The surface this antibody Fv covers is a set of strands and adjoining loops on homoserine dehydrogenase from a Gammaproteobacteria bacterium, mixing hydrophobic side chains with charged ones. All structures and outcomes here are computational predictions, not experimental measurements.

Target: MSDIPIMSIEDVETACYLRMNALDQPGVLAEVSEVFAQHNISLEAVLQKEPAEGADKVHLVLLTKKVTESNINAAIAEVESFDEIEGSVARIRLEHLD

Starting design: VH: QVQLQESGPGLVAPSQSLSITCTVSGFLLTDNILNWVRQPPGKGLEWLGMILFGGSTIYNSALKSRLSISKDNSKSQVFLKMNSLHTDDTARYYCARFYLFLLDYWGQGTTVTVSS VL: DIVLTQSPASLSASVGETVTITCRASGNADDDLAWYQQKQGKSPQLLVYYADELEDGVPSRFSGSGSGTQYSLKINSLQPDDFGSYYCQHIDDDHFTFGGGTKLEIK

H: and L: mark the binder's heavy and light chains, and unprefixed residues belong to the target. Numbering runs sequentially along each chain and follows no antibody scheme.

Q: H:Leu52 in CDR-H2 rests on Leu94, and H:Tyr99 in CDR-H3 on Lys49. What follows from mutating H:Leu52 to Met and H:Tyr99 to Asp?

A: The candidate ranks worse than the start and is dropped. It has no reliable modelled pose, so contacts cannot explain the result.

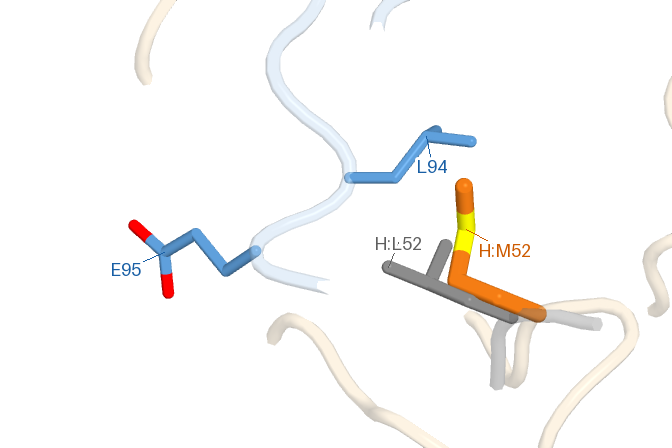
H:Leu52 to Met, overlaid on the earlier pose near Leu94 and Glu95, with the old side chain gray, the new one orange and target residues blue. Each close-up shows one of several predicted models, with close polar atoms joined by dashes; a bond that most other predictions lack is treated as absent in the text.

Q: H:Leu100 packs against Leu47, Lys49 and Val61. L:Asp30 in CDR-L1 touches Ser88 and makes a backbone hydrogen bond to Arg19. How do H:Leu100 to Tyr and L:Asp30 to Asn fare?

A: Predicted binding is stronger, and both are kept. The tyrosine trades Lys49 for Tyr17, while the asparagine adds hydrogen bonds to Asn21 and the Ser88 backbone. A ring may cover the hydrophobic patch better, and an amide can donate hydrogen bonds as well as accept them.

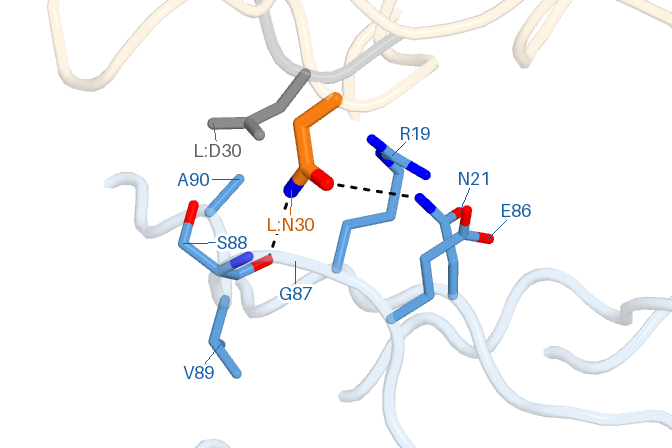
L:Asp30 to Asn, with Arg19, Asn21 and Ser88.

Q: H:Phe101 contacts Tyr17, Leu18, Arg19, Val61, Ala90 and Ile92, while L:Asp94 in CDR-L3 grazes Ile92 and His96. What about H:Phe101 to Leu with L:Asp94 to Thr?

A: Predicted affinity decreases sharply from the best design so far. Leucine no longer reaches Leu18, Val61 or Ala90, and threonine finds no lasting contact. An underfilled central site is a plausible cause, though the mutations are not separated.

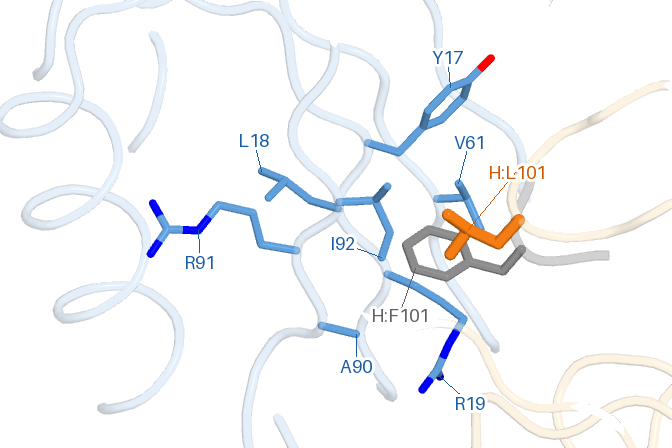
H:Phe101 to Leu, among Tyr17, Arg19, Val61 and Ile92.

Q: H:Tyr100 lies on Tyr17, Leu47 and Val61, beside the broadly packed H:Phe101. What happens with H:Tyr100 to Glu and H:Phe101 to Tyr?

A: This ranks far worse, with no dependable pose. Bringing a charge and a hydroxyl onto largely hydrophobic surface may be costly, but there are no contacts to confirm it.

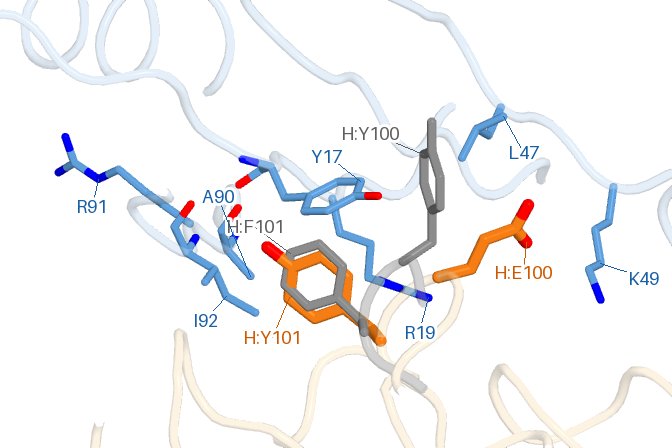
H:Tyr100 to Glu and H:Phe101 to Tyr, with Tyr17, Arg19, Leu47 and Ile92.

Q: H:Leu102 has no stable target contact, and L:Asn30 hydrogen-bonds to Arg19, Asn21 and Ser88. What is the effect of H:Leu102 to Ile and L:Asn30 to Gly?

A: The pair is predicted to be harmful. Isoleucine also stays off the target, glycine holds none of the asparagine's bonds, and the pose shifts, parting H:Tyr100 from Tyr17. The asparagine probably helps position the binder.

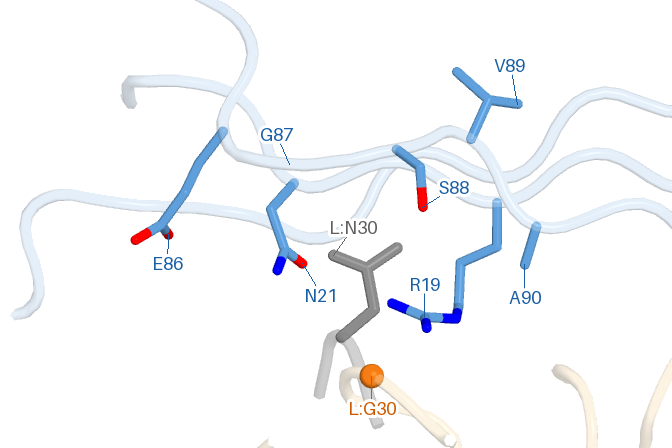
L:Asn30 to Gly, near Arg19, Asn21 and Ser88.

Q: H:Ile58 packs against His96, which L:Asp94 only brushes, along with Ile92. How does a candidate with H:Ile58 to Ser and L:Asp94 to Asn compare?

A: It ranks better and becomes the best design so far. Serine gives up His96, but asparagine packs against Ile92 and hydrogen-bonds to the Arg93 backbone. Nearby, L:Asp92 and L:Asp93 gain bonds to the Arg91 backbone. Closer pairing of CDR-L3 with this strand seems to outweigh the lost contact.

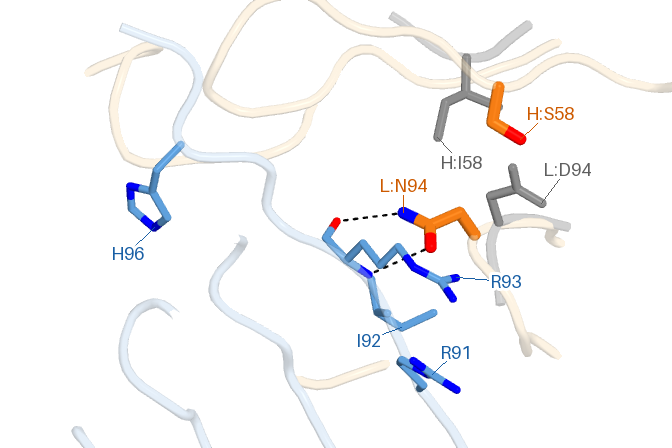
L:Asp94 to Asn and H:Ile58 to Ser, with Arg91, Ile92, Arg93 and His96.

Q: L:Asp32 packs against Arg19 and forms a salt bridge with it, while L:Asn94 holds Ile92 and Arg93. What comes of L:Asp32 to Ala and L:Asn94 to Gly?

A: Predicted binding is much weaker. Alanine scarcely reaches Arg19, and glycine only skims Ile92, without the Arg93 bond. Both are probably too small to replace these polar contacts.

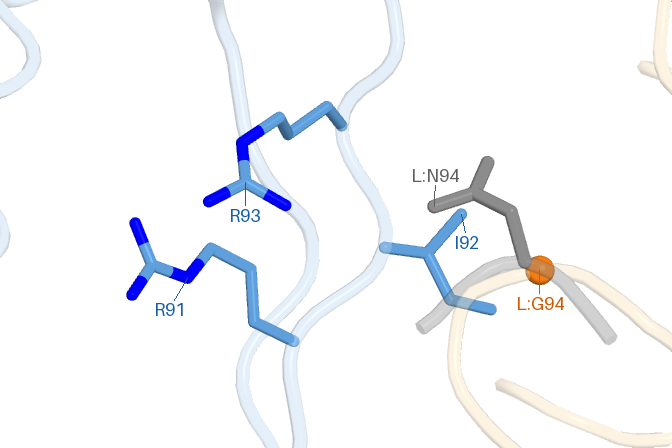
L:Asn94 to Gly, beside Arg91, Ile92 and Arg93.

Q: H:Ser56 lightly touches Glu95, and the framework residue L:Tyr49 packs against and hydrogen-bonds to Lys49. What do H:Ser56 to Asn and L:Tyr49 to Asp do?

A: The ranking is about the same, and neither is kept. Asparagine hydrogen-bonds to Glu95 and aspartate forms a salt bridge with Arg19, but H:Phe101 loses Val61 and L:Asn30 loses backbone bonds to Arg19 and Asn21. Gains and losses appear to cancel.

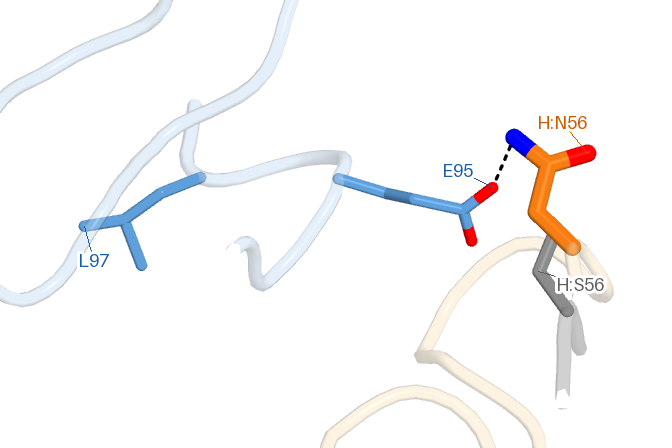
H:Ser56 to Asn, with Glu95 and Leu97.

Q: L:Asp31 touches Asn21 and His59 and pairs with Lys57, while L:Ile91 sits against Ile92. Where do L:Asp31 to Tyr and L:Ile91 to Arg lead?

A: Predicted affinity decreases. Tyrosine gains a hydrogen bond to Glu86 and arginine still touches Ile92, but the Lys57 salt bridge disappears, as does the hold of L:Asp32 on Arg19. Shifting the binder's charge toward positive may suit this basic region poorly.

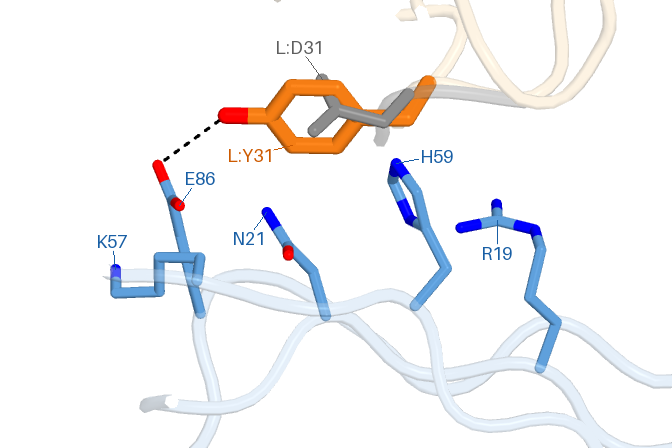
L:Asp31 to Tyr, among Asn21, Lys57, His59 and Glu86.

Q: H:Gly54 just grazes Leu94 and Glu95, and H:Tyr100 covers Tyr17, Leu47 and Val61. How do H:Gly54 to Arg and H:Tyr100 to Phe rank?

A: They rank worse. Phenylalanine keeps the same partners, whereas arginine lands near the positive Lys66 and H:Leu52 loses Glu95. Repulsion is the likelier explanation, although the missing hydroxyl could matter too.

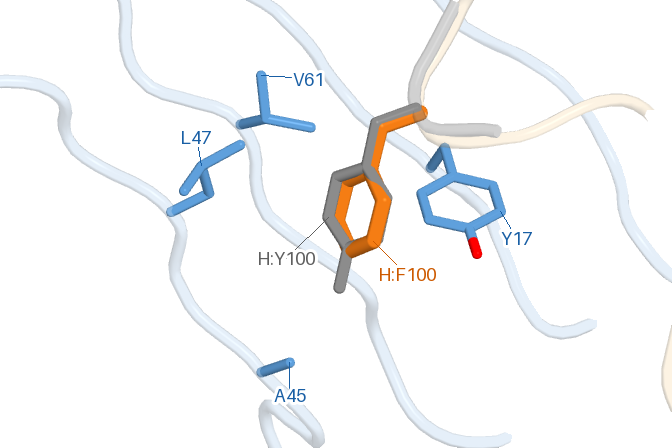
H:Tyr100 to Phe, against Tyr17, Leu47 and Val61.

Q: H:Ile33 in CDR-H1 makes slight contact with Ile92, Arg93 and Leu94, and L:Asp32 pairs with Arg19. What results from H:Ile33 to Asn and L:Asp32 to Arg?

A: Predicted binding is far weaker, and the model settles on no trustworthy pose. A long positive side chain facing Arg19 could repel and crowd it, but that is inferred from chemistry alone.

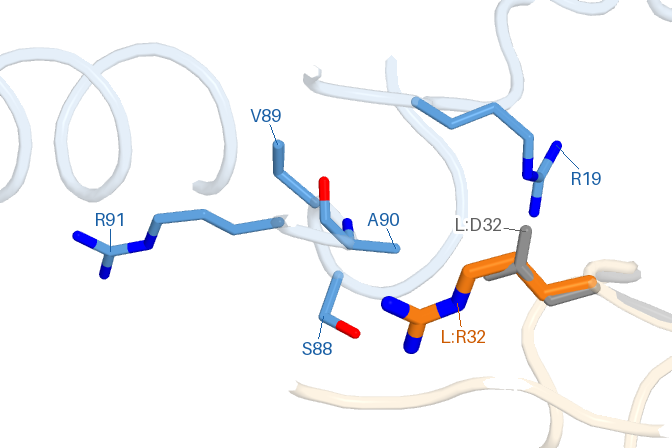
L:Asp32 to Arg, overlaid on the earlier pose near Arg19, Ser88 and Ala90.

Q: L:Asp52 in CDR-L2 hydrogen-bonds to His59. L:Asp93 bonds backbone to backbone with Arg91 and forms a salt bridge with Arg93. What about L:Asp52 to Leu and L:Asp93 to Gln?

A: Together they are predicted to be harmless, but rank no better and are not kept. Leucine loses the His59 bond and merely brushes Lys57. Glutamine keeps the backbone pairing and hydrogen-bonds to Arg93, suggesting that a neutral polar group can serve here.

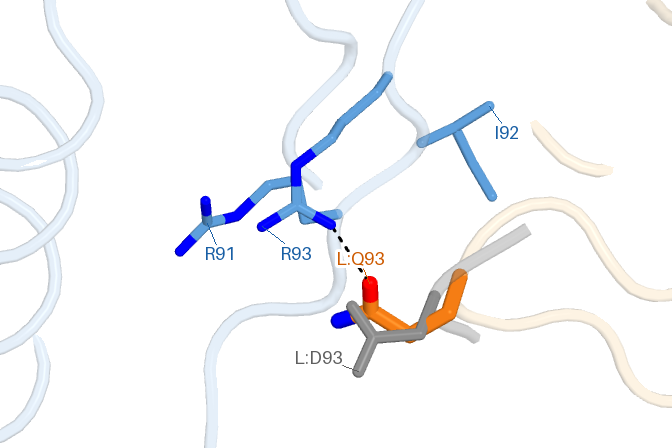
L:Asp93 to Gln, alongside Arg91, Ile92 and Arg93.

Q: H:Phe53 rests on Leu94, and L:Asp32 on its salt-bridge partner Arg19. What is predicted for H:Phe53 to Tyr with L:Asp32 to Trp?

A: The candidate ranks far worse. Tyrosine adds a backbone bond with Leu94, and tryptophan touches Arg19, His59 and Val61 and hydrogen-bonds to Asn21. However, H:Phe101 loses Ala90, L:Asp31 loses Asn21, and L:Tyr50 loses its backbone bond to His59. The bulky indole may gain its contacts by displacing its neighbors.

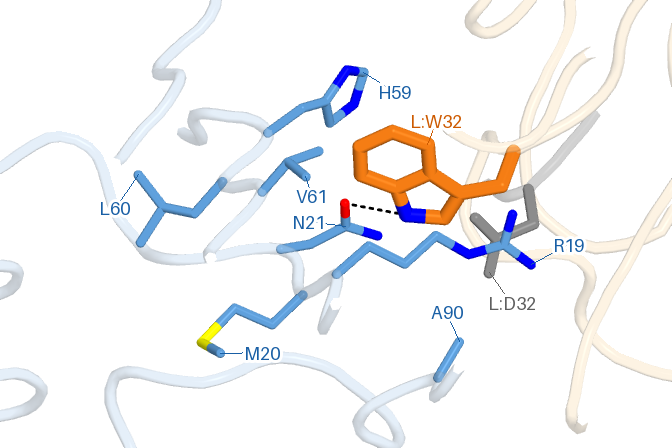
L:Asp32 to Trp, among Arg19, Asn21, His59 and Val61.

Q: L:Asn30 bonds to Arg19, Asn21 and Ser88, while L:Asp92 touches Ala90 and bonds to the Arg91 backbone. How do L:Asn30 to Leu and L:Asp92 to Asn fare?

A: Predicted affinity decreases. Leucine keeps the Arg19 bond but only packs against Ser88, with no bond to Asn21. The new asparagine loses contact, and L:Asp93 lets go of Arg91. Both light-chain loops seem to loosen, so a change to amide is not always favorable.

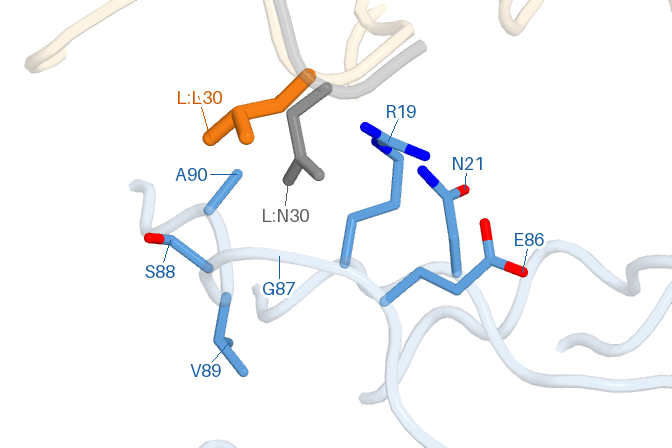
L:Asn30 to Leu, near Arg19, Asn21 and Ser88.

Q: Starting again from H:Phe53 on Leu94 and L:Asp32 paired with Arg19, what follows from H:Phe53 to Leu and L:Asp32 to Asn?

A: The pair is predicted to be helpful, and both are kept. Leucine packs against Leu94 and Glu95 and bonds backbone to backbone with Leu94, while H:Leu52 and L:Asn94 now reach Leu97. Asparagine stays on Arg19 without a salt bridge. Since Ala, Arg and Trp all appear in much poorer candidates, a polar side chain of aspartate's size may matter more at this position than negative charge.

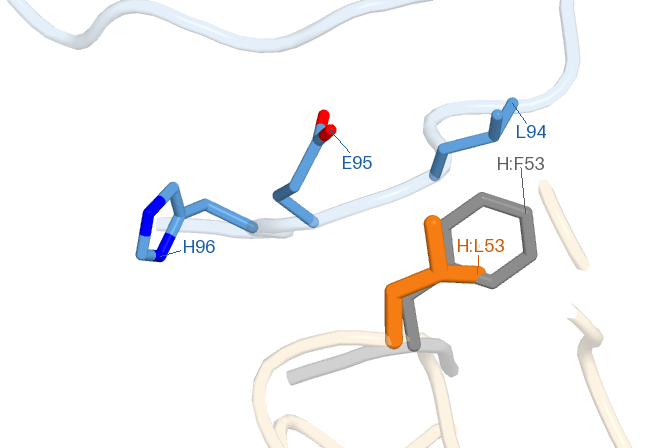
H:Phe53 to Leu, with Leu94, Glu95 and His96.

This last candidate is the best overall, ranking far better than the start, with a confidently predicted interface. It carries H:Phe53 to Leu, H:Ile58 to Ser, H:Leu100 to Tyr, L:Asp30 to Asn, L:Asp32 to Asn and L:Asp94 to Asn.

Final design: VH: QVQLQESGPGLVAPSQSLSITCTVSGFLLTDNILNWVRQPPGKGLEWLGMILLGGSTSYNSALKSRLSISKDNSKSQVFLKMNSLHTDDTARYYCARFYYFLLDYWGQGTTVTVSS VL: DIVLTQSPASLSASVGETVTITCRASGNANDNLAWYQQKQGKSPQLLVYYADELEDGVPSRFSGSGSGTQYSLKINSLQPDDFGSYYCQHIDDNHFTFGGGTKLEIK

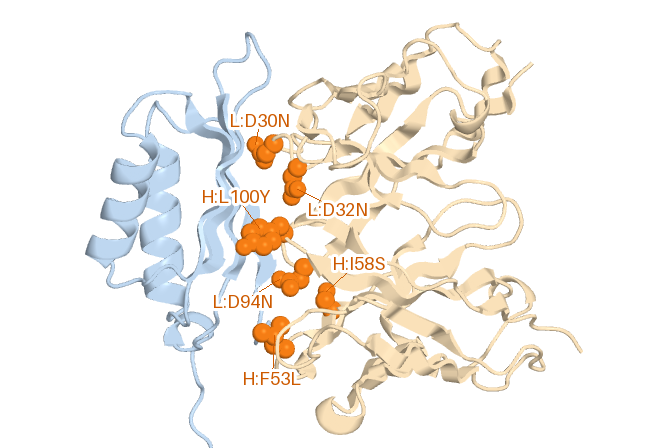
The whole final complex, with the target pale blue, the binder pale orange and side chains that differ from the start as orange spheres.

Because the mutations come in pairs, individual preferences remain inferences. The predictions favor an aromatic center, with H:Phe98, H:Tyr100 and H:Phe101 covering Tyr17, Leu47, Val61 and Ile92, and hydrophobic H:Leu52 and H:Leu53 along the loop from Leu94 to Leu97. Around that center they favor compact polar side chains: L:Asn30 and L:Asn32 near Arg19, L:Asp31 facing Lys57, and L:Asp92, a polar L:93 and L:Asn94 along the strand from Arg91 to Arg93.

They disfavor shrinking H:Phe101, making the aromatic center more polar, replacing L:Asn30 or L:Asn94 with glycine, putting a tiny or bulky residue at L:32, and placing positive charge near Arg19 or Lys66. New contacts appear to pay off only when the central packing and most of the surrounding backbone hydrogen bonds survive.